# Interface mutations in a minibinder against a GNAT family N-acetyltransferase

The target is a GNAT family N-acetyltransferase.

Target sequence: MMSTQDFTAGNAPTITHNESANRFETTIDGHTGYISYQERGDKLVYDHTIVPKELGGRGLGTALVKHALDYARAHDKKVVPQCSFVASYINRRPEYQDLV

Starting binder sequence: SEVDREAREMLRFMLRLLDELEREVRRAARRGKFDVEILRRARRLRRIVERYLEREEYSEWDLDIFGYFEDEIDELRERLRRLLQ

The predicted pose of the binder on its target:
Amino acid sequence: MMSTQDFTAGNAPTITHNESANRFETTIDGHTGYISYQERGDKLVYDHTIVPKELGGRGLGTALVKHALDYARAHDKKVVPQCSFVASYINRRPEYQDLV
Amino acid sequence: SEVDREAREMLRFMLRLLDELEREVRRAARRGKFDVEILRRARRLRRIVERYLEREEYSEWDLDIFGYFEDEIDELRERLRRLLQ
Repeated sequence: MMSTQDFTAGNAPTITHNESANRFETTIDGHTGYISYQERGDKLVYDHTIVPKELGGRGLGTALVKHALDYARAHDKKVVPQCSFVASYINRRPEYQDLV
Repeated sequence: SEVDREAREMLRFMLRLLDELEREVRRAARRGKFDVEILRRARRLRRIVERYLEREEYSEWDLDIFGYFEDEIDELRERLRRLLQ
């Protein structure tokens, strides 16, 4: 049995930036998880993080949030963590707090 | 373990969000804007979060479940925002 940390830094899922839908998403076995945003100037407002229950318990939500935050840093964007899941992640990971 | 630490941090963060939500509900009520379902759902969720905090061990599955609790908090915040419009 694979662990619930299948999507760690060394085993990250393939995440695609769907720019037309303003989402970072991944599809596994026909199920799609995503994190969505609104772009407001130099800020990305992360407003929804969706993990289908079929993909639960594998760390996919945290992988999506990490990817989104790393993207914001790489593109000199600040983050508005409107989604509580993102806000919770940043609260637990001080290395991302400078983005808020 | 790392999962256990993260789980407790998530749960405590949720209690802070719920505290904030209940304060906002009380402020809205003083202005005549009250929806009892927001308060009832927030208090139910608080009891669930407090029960989870009593556990000694957590799994990665629990972290995903906690994400759904955070979604519920977001839904209640949106409901309150609509009430205040």

All structures and binding outcomes described here are computed predictions, not experimental measurements.

## Round 1: G67A

G67A, in the binder's third helix, is disfavored by the calculation and is set aside. The glycine only grazes target F85, yet with alanine the binder cannot be placed reliably. So faint a contact does not explain the loss.

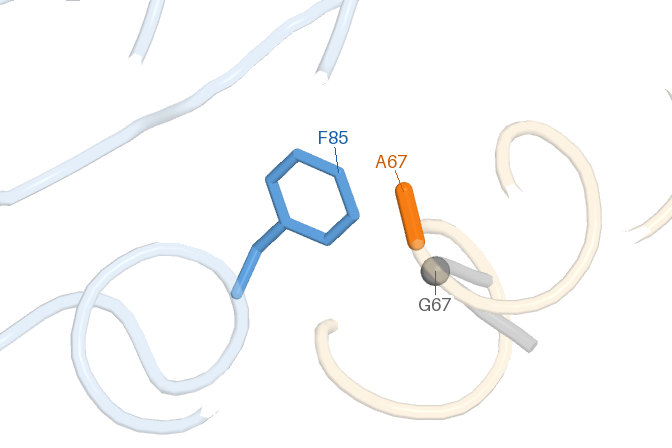
G67A beside target F85, with the old residue in gray, the new in orange and the target in blue. The close-ups each come from a single predicted structure, whose polar contacts are dashed; a bond that most other predictions lack is treated as absent in the text.

## Round 2: M10E and L17T

Predicted affinity falls with M10E and L17T, both in helix 1, so the start remains the running best. Binder M10 rests against target R92, and L17 brushes target S84; the variant has no dependable binding geometry. Reduced nonpolar surface may be responsible, but the two mutations cannot be separated.

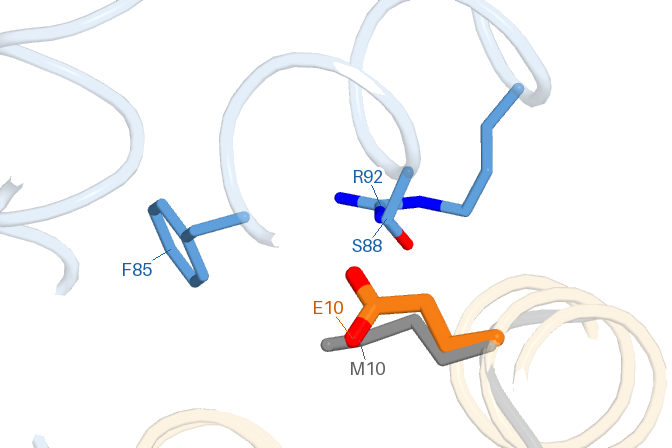
M10E laid onto the earlier design's pose, with target F85, S88 and R92.

## Round 3: E70F

E70F, in helix 3, brings a large predicted gain and becomes the running best. The glutamate lies against target S84 and hydrogen-bonds to S88. Phenylalanine packs against target S84, F85 and S88, while its backbone hydrogen-bonds to S84. An aromatic ring probably suits this patch because it can be buried beside F85 without the cost of stripping water from a charge. The gain comes even though binder R77 loses its hydrogen bond to target S84.

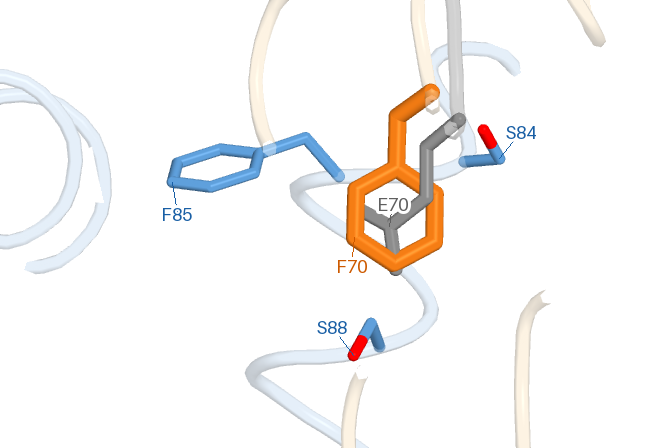
E70F with target S84, F85 and S88.

## Round 4: M10L

The calculation strongly disfavors M10L in helix 1, and methionine stays. In the running best, M10 contacts target F85 and R92, whereas the leucine variant finds no convincing placement. Both side chains are hydrophobic, which suggests that shape matters: branched leucine may not reach where the longer, flexible methionine does.

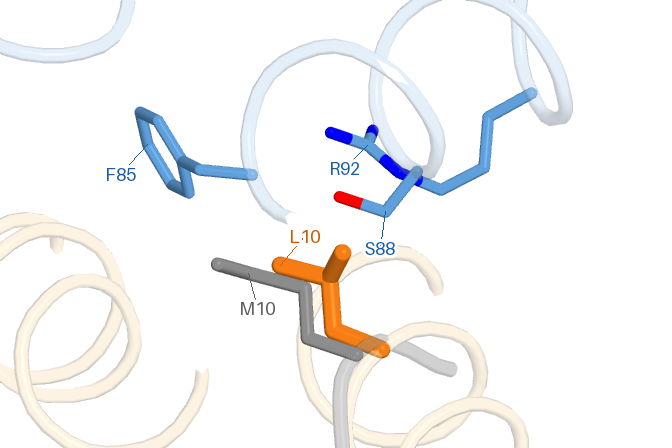
M10L near target F85, S88 and R92.

## Round 5: E6D, F13T, D64F and D74L

Combining E6D and F13T in helix 1 with D64F and D74L in helix 3 gives a large predicted loss, and none is kept. In the running best, E6 forms salt bridges with target R92 and R93, and F13 covers target A87, S88 and N91. Binder D64 hydrogen-bonds to the backbone of target G57 and R58, and D74 to target S84. The variant has no reliable pose. Nonpolar side chains cannot replace the aspartates' hydrogen bonds, a plausible cause, though no single mutation can be blamed.

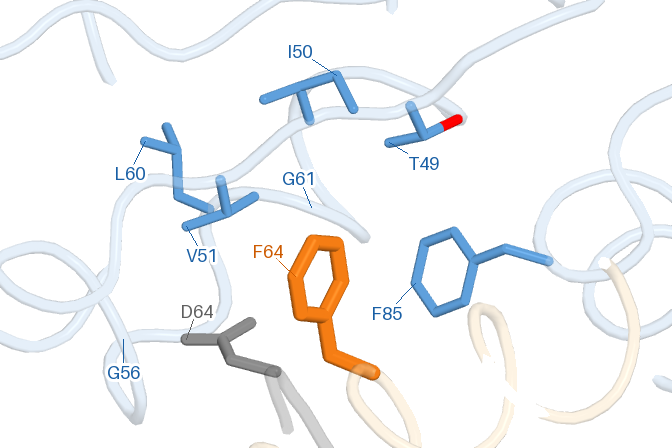
D64F among target residues including V51, G56, L60 and F85.

## Round 6: D74E

With D74E alone, in helix 3, predicted affinity falls sharply, so aspartate is retained. D74 sits against target S84 and hydrogen-bonds to both its backbone and its side chain. Glutamate preserves the charge, yet no well-defined complex emerges. Its extra methylene probably carries the carboxylate out of position for these bonds.

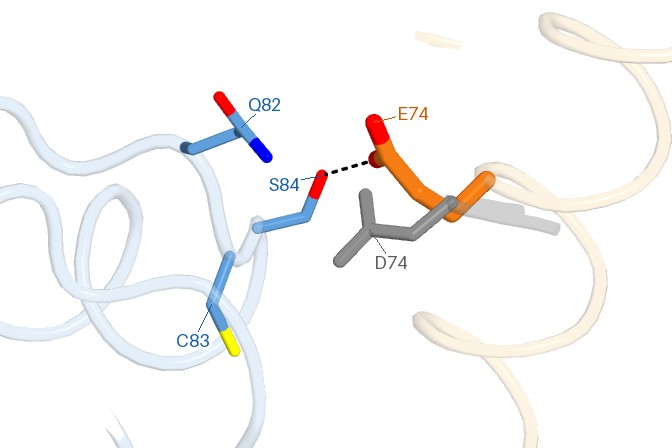
D74E with target Q82, C83 and S84.

## Round 7: R77T

R77T, in helix 3, leaves predicted affinity essentially unchanged and is not adopted. The arginine only skims target Q82 and S84, and threonine makes no persistent contact; elsewhere, binder E60 settles against target G57. Position 77 appears to contribute little in this background.

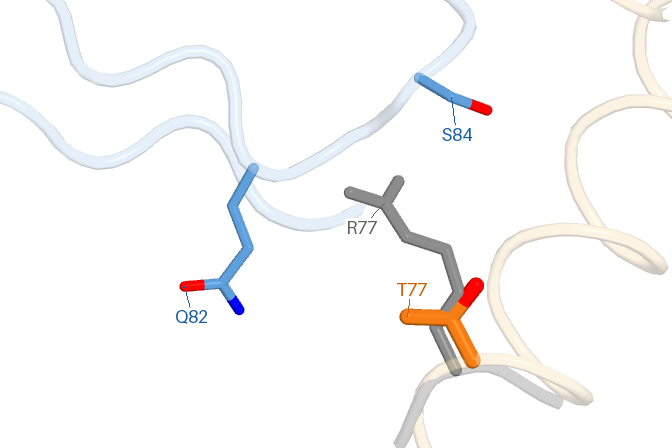
R77T near target Q82 and S84.

## Round 8: F70R

A large predicted loss follows F70R in helix 3, and the running best stands. Phenylalanine fits against target S84, F85 and S88, while the arginine variant cannot be positioned with confidence. Both glutamate and arginine fare far worse than phenylalanine, suggesting that this patch prefers a nonpolar group to either charge.

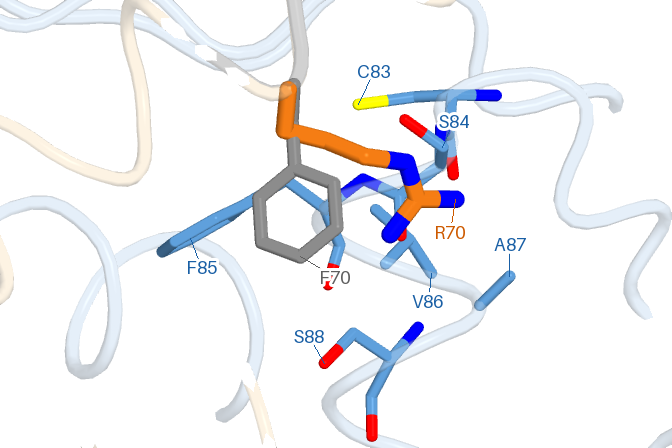
F70R laid onto the earlier design's pose, with target residues C83 through S88.

## Round 9: W61K and G67W

The helix 3 pair W61K and G67W is favored by the calculation, and both mutations enter the running best. Position 61 exchanges packing against target G56 and G57 for a salt bridge with target D6. At position 67, glycine's marginal contact with target F85 gives way to an indole ring lying against target T49, V51 and F85. Either change could supply the gain. That tryptophan is accommodated also argues against simple crowding as the reason for alanine's result in round 1.

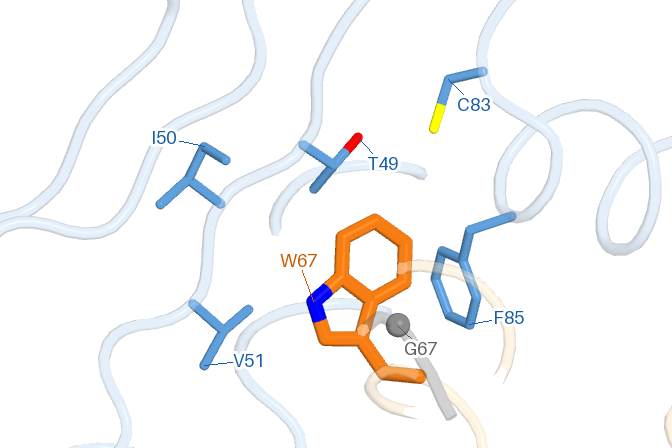
G67W with target T49, I50, V51, C83 and F85.

## Round 10: F13R and F70W

F13R in helix 1 and F70W in helix 3 are together strongly disfavored and are discarded. The phenylalanines they replace cover neighboring parts of a target helix, from S84 to N91, and without them the binder has no trustworthy placement. Arginine may bring charge into a packed area, or tryptophan may be too bulky; this round cannot tell which.

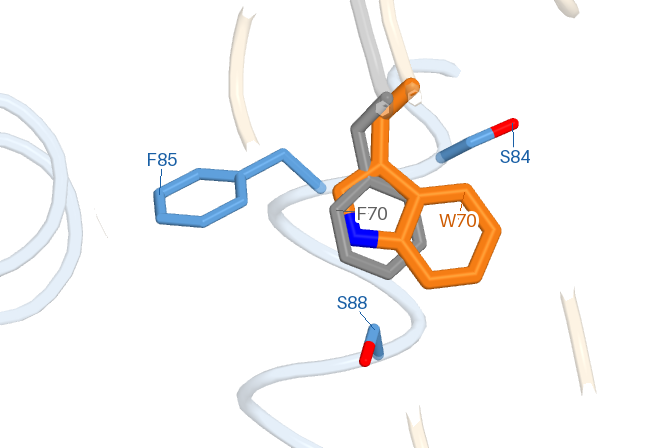
F70W beside target S84, F85 and S88.

## Round 11: E6Q, K61R, D64S and D71W

Predicted affinity falls when E6Q in helix 1 accompanies K61R, D64S and D71W in helix 3, so none carries forward. Neutral Q6 loses the salt bridges to target R92 and R93, and R61 loses the one to target D6. Binder S64 keeps a hydrogen bond to the backbone of target G59 but gives up those to G57 and R58. Binder W71, like the aspartate, hardly meets target T49 and I50. The combined loss of polar interactions is the likely cause.

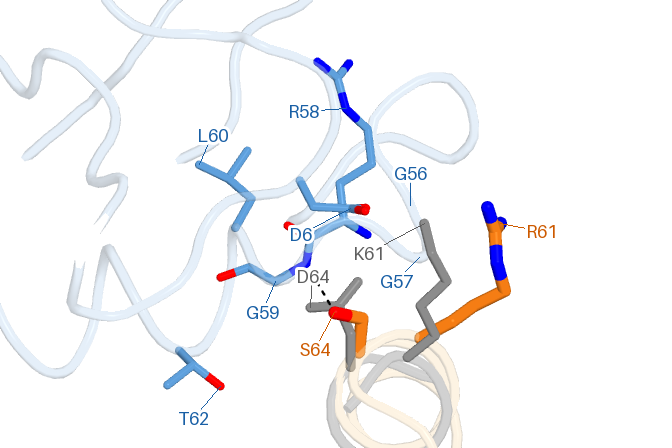
D64S and K61R with target D6, G56 through L60, and T62.

## Round 12: D64L and D74F

D64L and D74F, both in helix 3, produce a large predicted loss, and the aspartates remain. D64 hydrogen-bonds to the backbone of the target loop at G57, R58 and G59, while D74 engages target S84. No credible pose is found for the variant. As in round 5, hydrophobic replacements would presumably leave these polar target groups without partners.

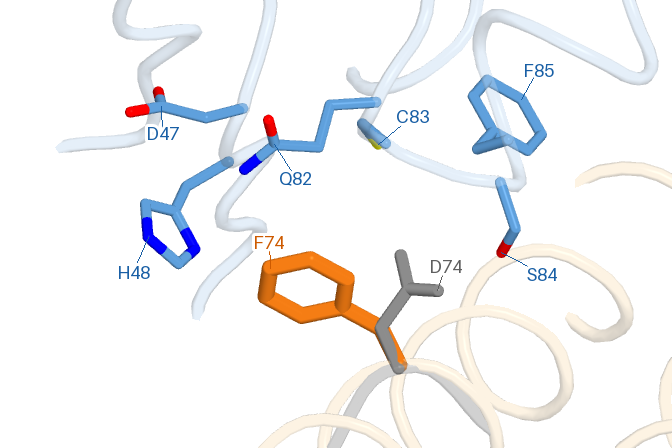
D74F laid onto the earlier design's pose, with target D47, H48 and Q82 through F85.

## Round 13: D71Q

Predicted affinity rises with D71Q in helix 3, which joins the running best. Aspartate and glutamine both make only glancing contact with target T49 and I50, so the contacts do not account for the gain. Removing an unpaired charge near the interface is one possible reason.

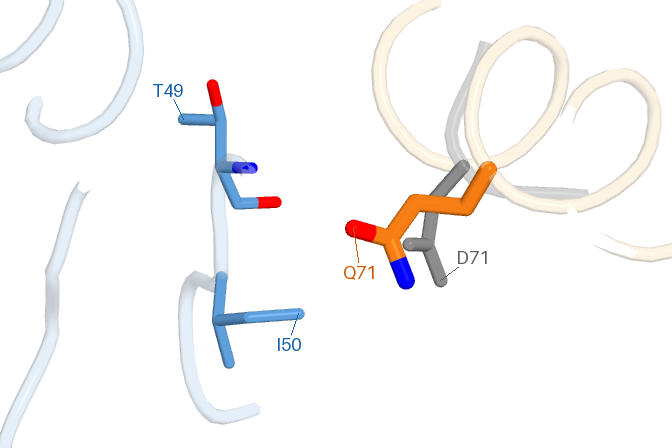
D71Q beside target T49 and I50.

## Round 14: E6R and M10R

The calculation heavily disfavors E6R with M10R in helix 1, leaving the running best unchanged. E6 pairs with target R92 and R93, whereas R6 puts a positive charge close to R93. Binder R10 gives up methionine's packing against target R92 and only brushes target T62, F85 and S88. Repulsion and lost packing may both contribute.

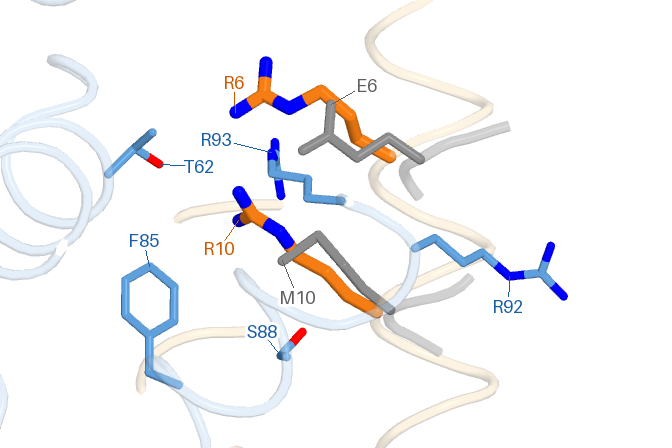
M10R and E6R with target T62, F85, S88, R92 and R93.

## Round 15: E6D, E60V, W67G and R77K

E6D in helix 1, with E60V, W67G and R77K in helix 3, yields a predicted gain, and all four carry forward. Binder D6 preserves the packing against target R92 and the salt bridges to R92 and R93. Binder V60 lightly touches target D6, G57 and G59, where E60 has no lasting contact, and K77 drops arginine's faint contacts with target Q82 and S84.

Returning to G67 removes tryptophan's packing against target T49, I50, V51 and F85, and its hydrogen bond to the T49 backbone. However, binder Q71 now bonds to that backbone, Y68 bonds to the backbone of target V51, and M10 regains target F85. A small resettling of the binder may compensate for the missing ring, but no individual mutation can be credited.

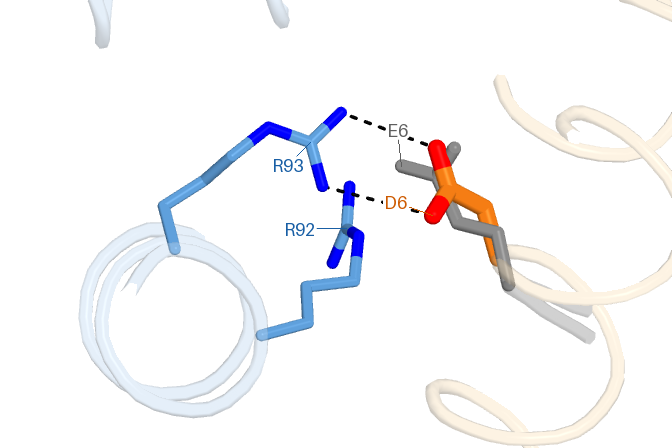
E6D with target R92 and R93.

## Round 16: F70A

F70A, in helix 3, gives a predicted loss and is not kept. Alanine still meets target S84 and F85, but the packing against S88 and the backbone hydrogen bond to S84 disappear. A methyl group probably fills too little of the space the ring occupies.

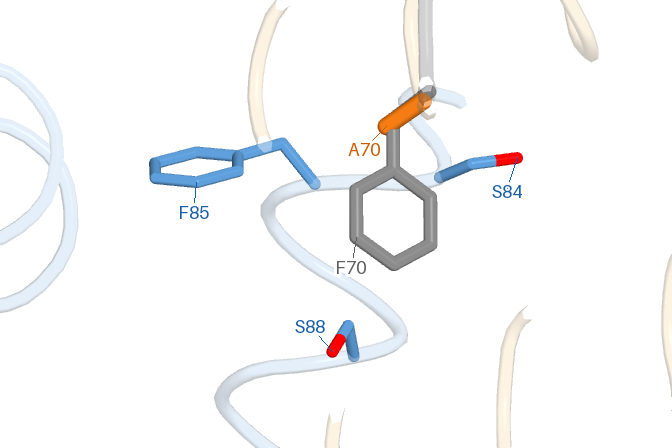
F70A with target S84, F85 and S88.

## The final design and what the predictions favor

The overall best is the design from round 15, which differs from the start by E6D, E60V, W61K, E70F, D71Q and R77K. It shows a large predicted gain over the start, and its interface is modelled with confidence.

Final binder sequence: SEVDRDAREMLRFMLRLLDELEREVRRAARRGKFDVEILRRARRLRRIVERYLEREEYSVKDLDIFGYFFQEIDELKERLRRLLQ

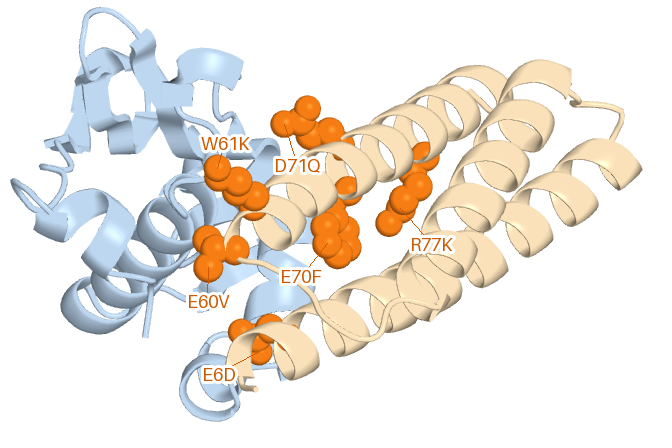
The final complex, with the target in pale blue, the binder in pale orange and side chains that differ from the start as orange spheres.

The predictions favor nonpolar packing against the target helix from S84 to R92. Phenylalanine at binder position 70 outperforms glutamate, arginine and alanine, and methionine at position 10 outperforms leucine. Binder F13 extends this surface, although it is only ever replaced alongside other mutations.

Around this patch, the favored designs place acidic side chains: aspartate or glutamate at position 6 for target R92 and R93, aspartate at 64 for the target backbone from G57 to G59, and specifically aspartate at 74 for target S84. The evidence for positions 6 and 64 comes from combined mutations. Glutamine is preferred to aspartate at 71 and, with binder Y68, bonds to the target backbone at T49 and V51 in the final model. Position 77 seems tolerant, and position 67 appears in favored designs as either glycine or tryptophan, though alanine is disfavored.

The calculations argue against positive charge facing target R92 and R93, hydrophobic replacements for binder D64 and D74, and the assumption that a conservative substitution is harmless at position 10 or 74.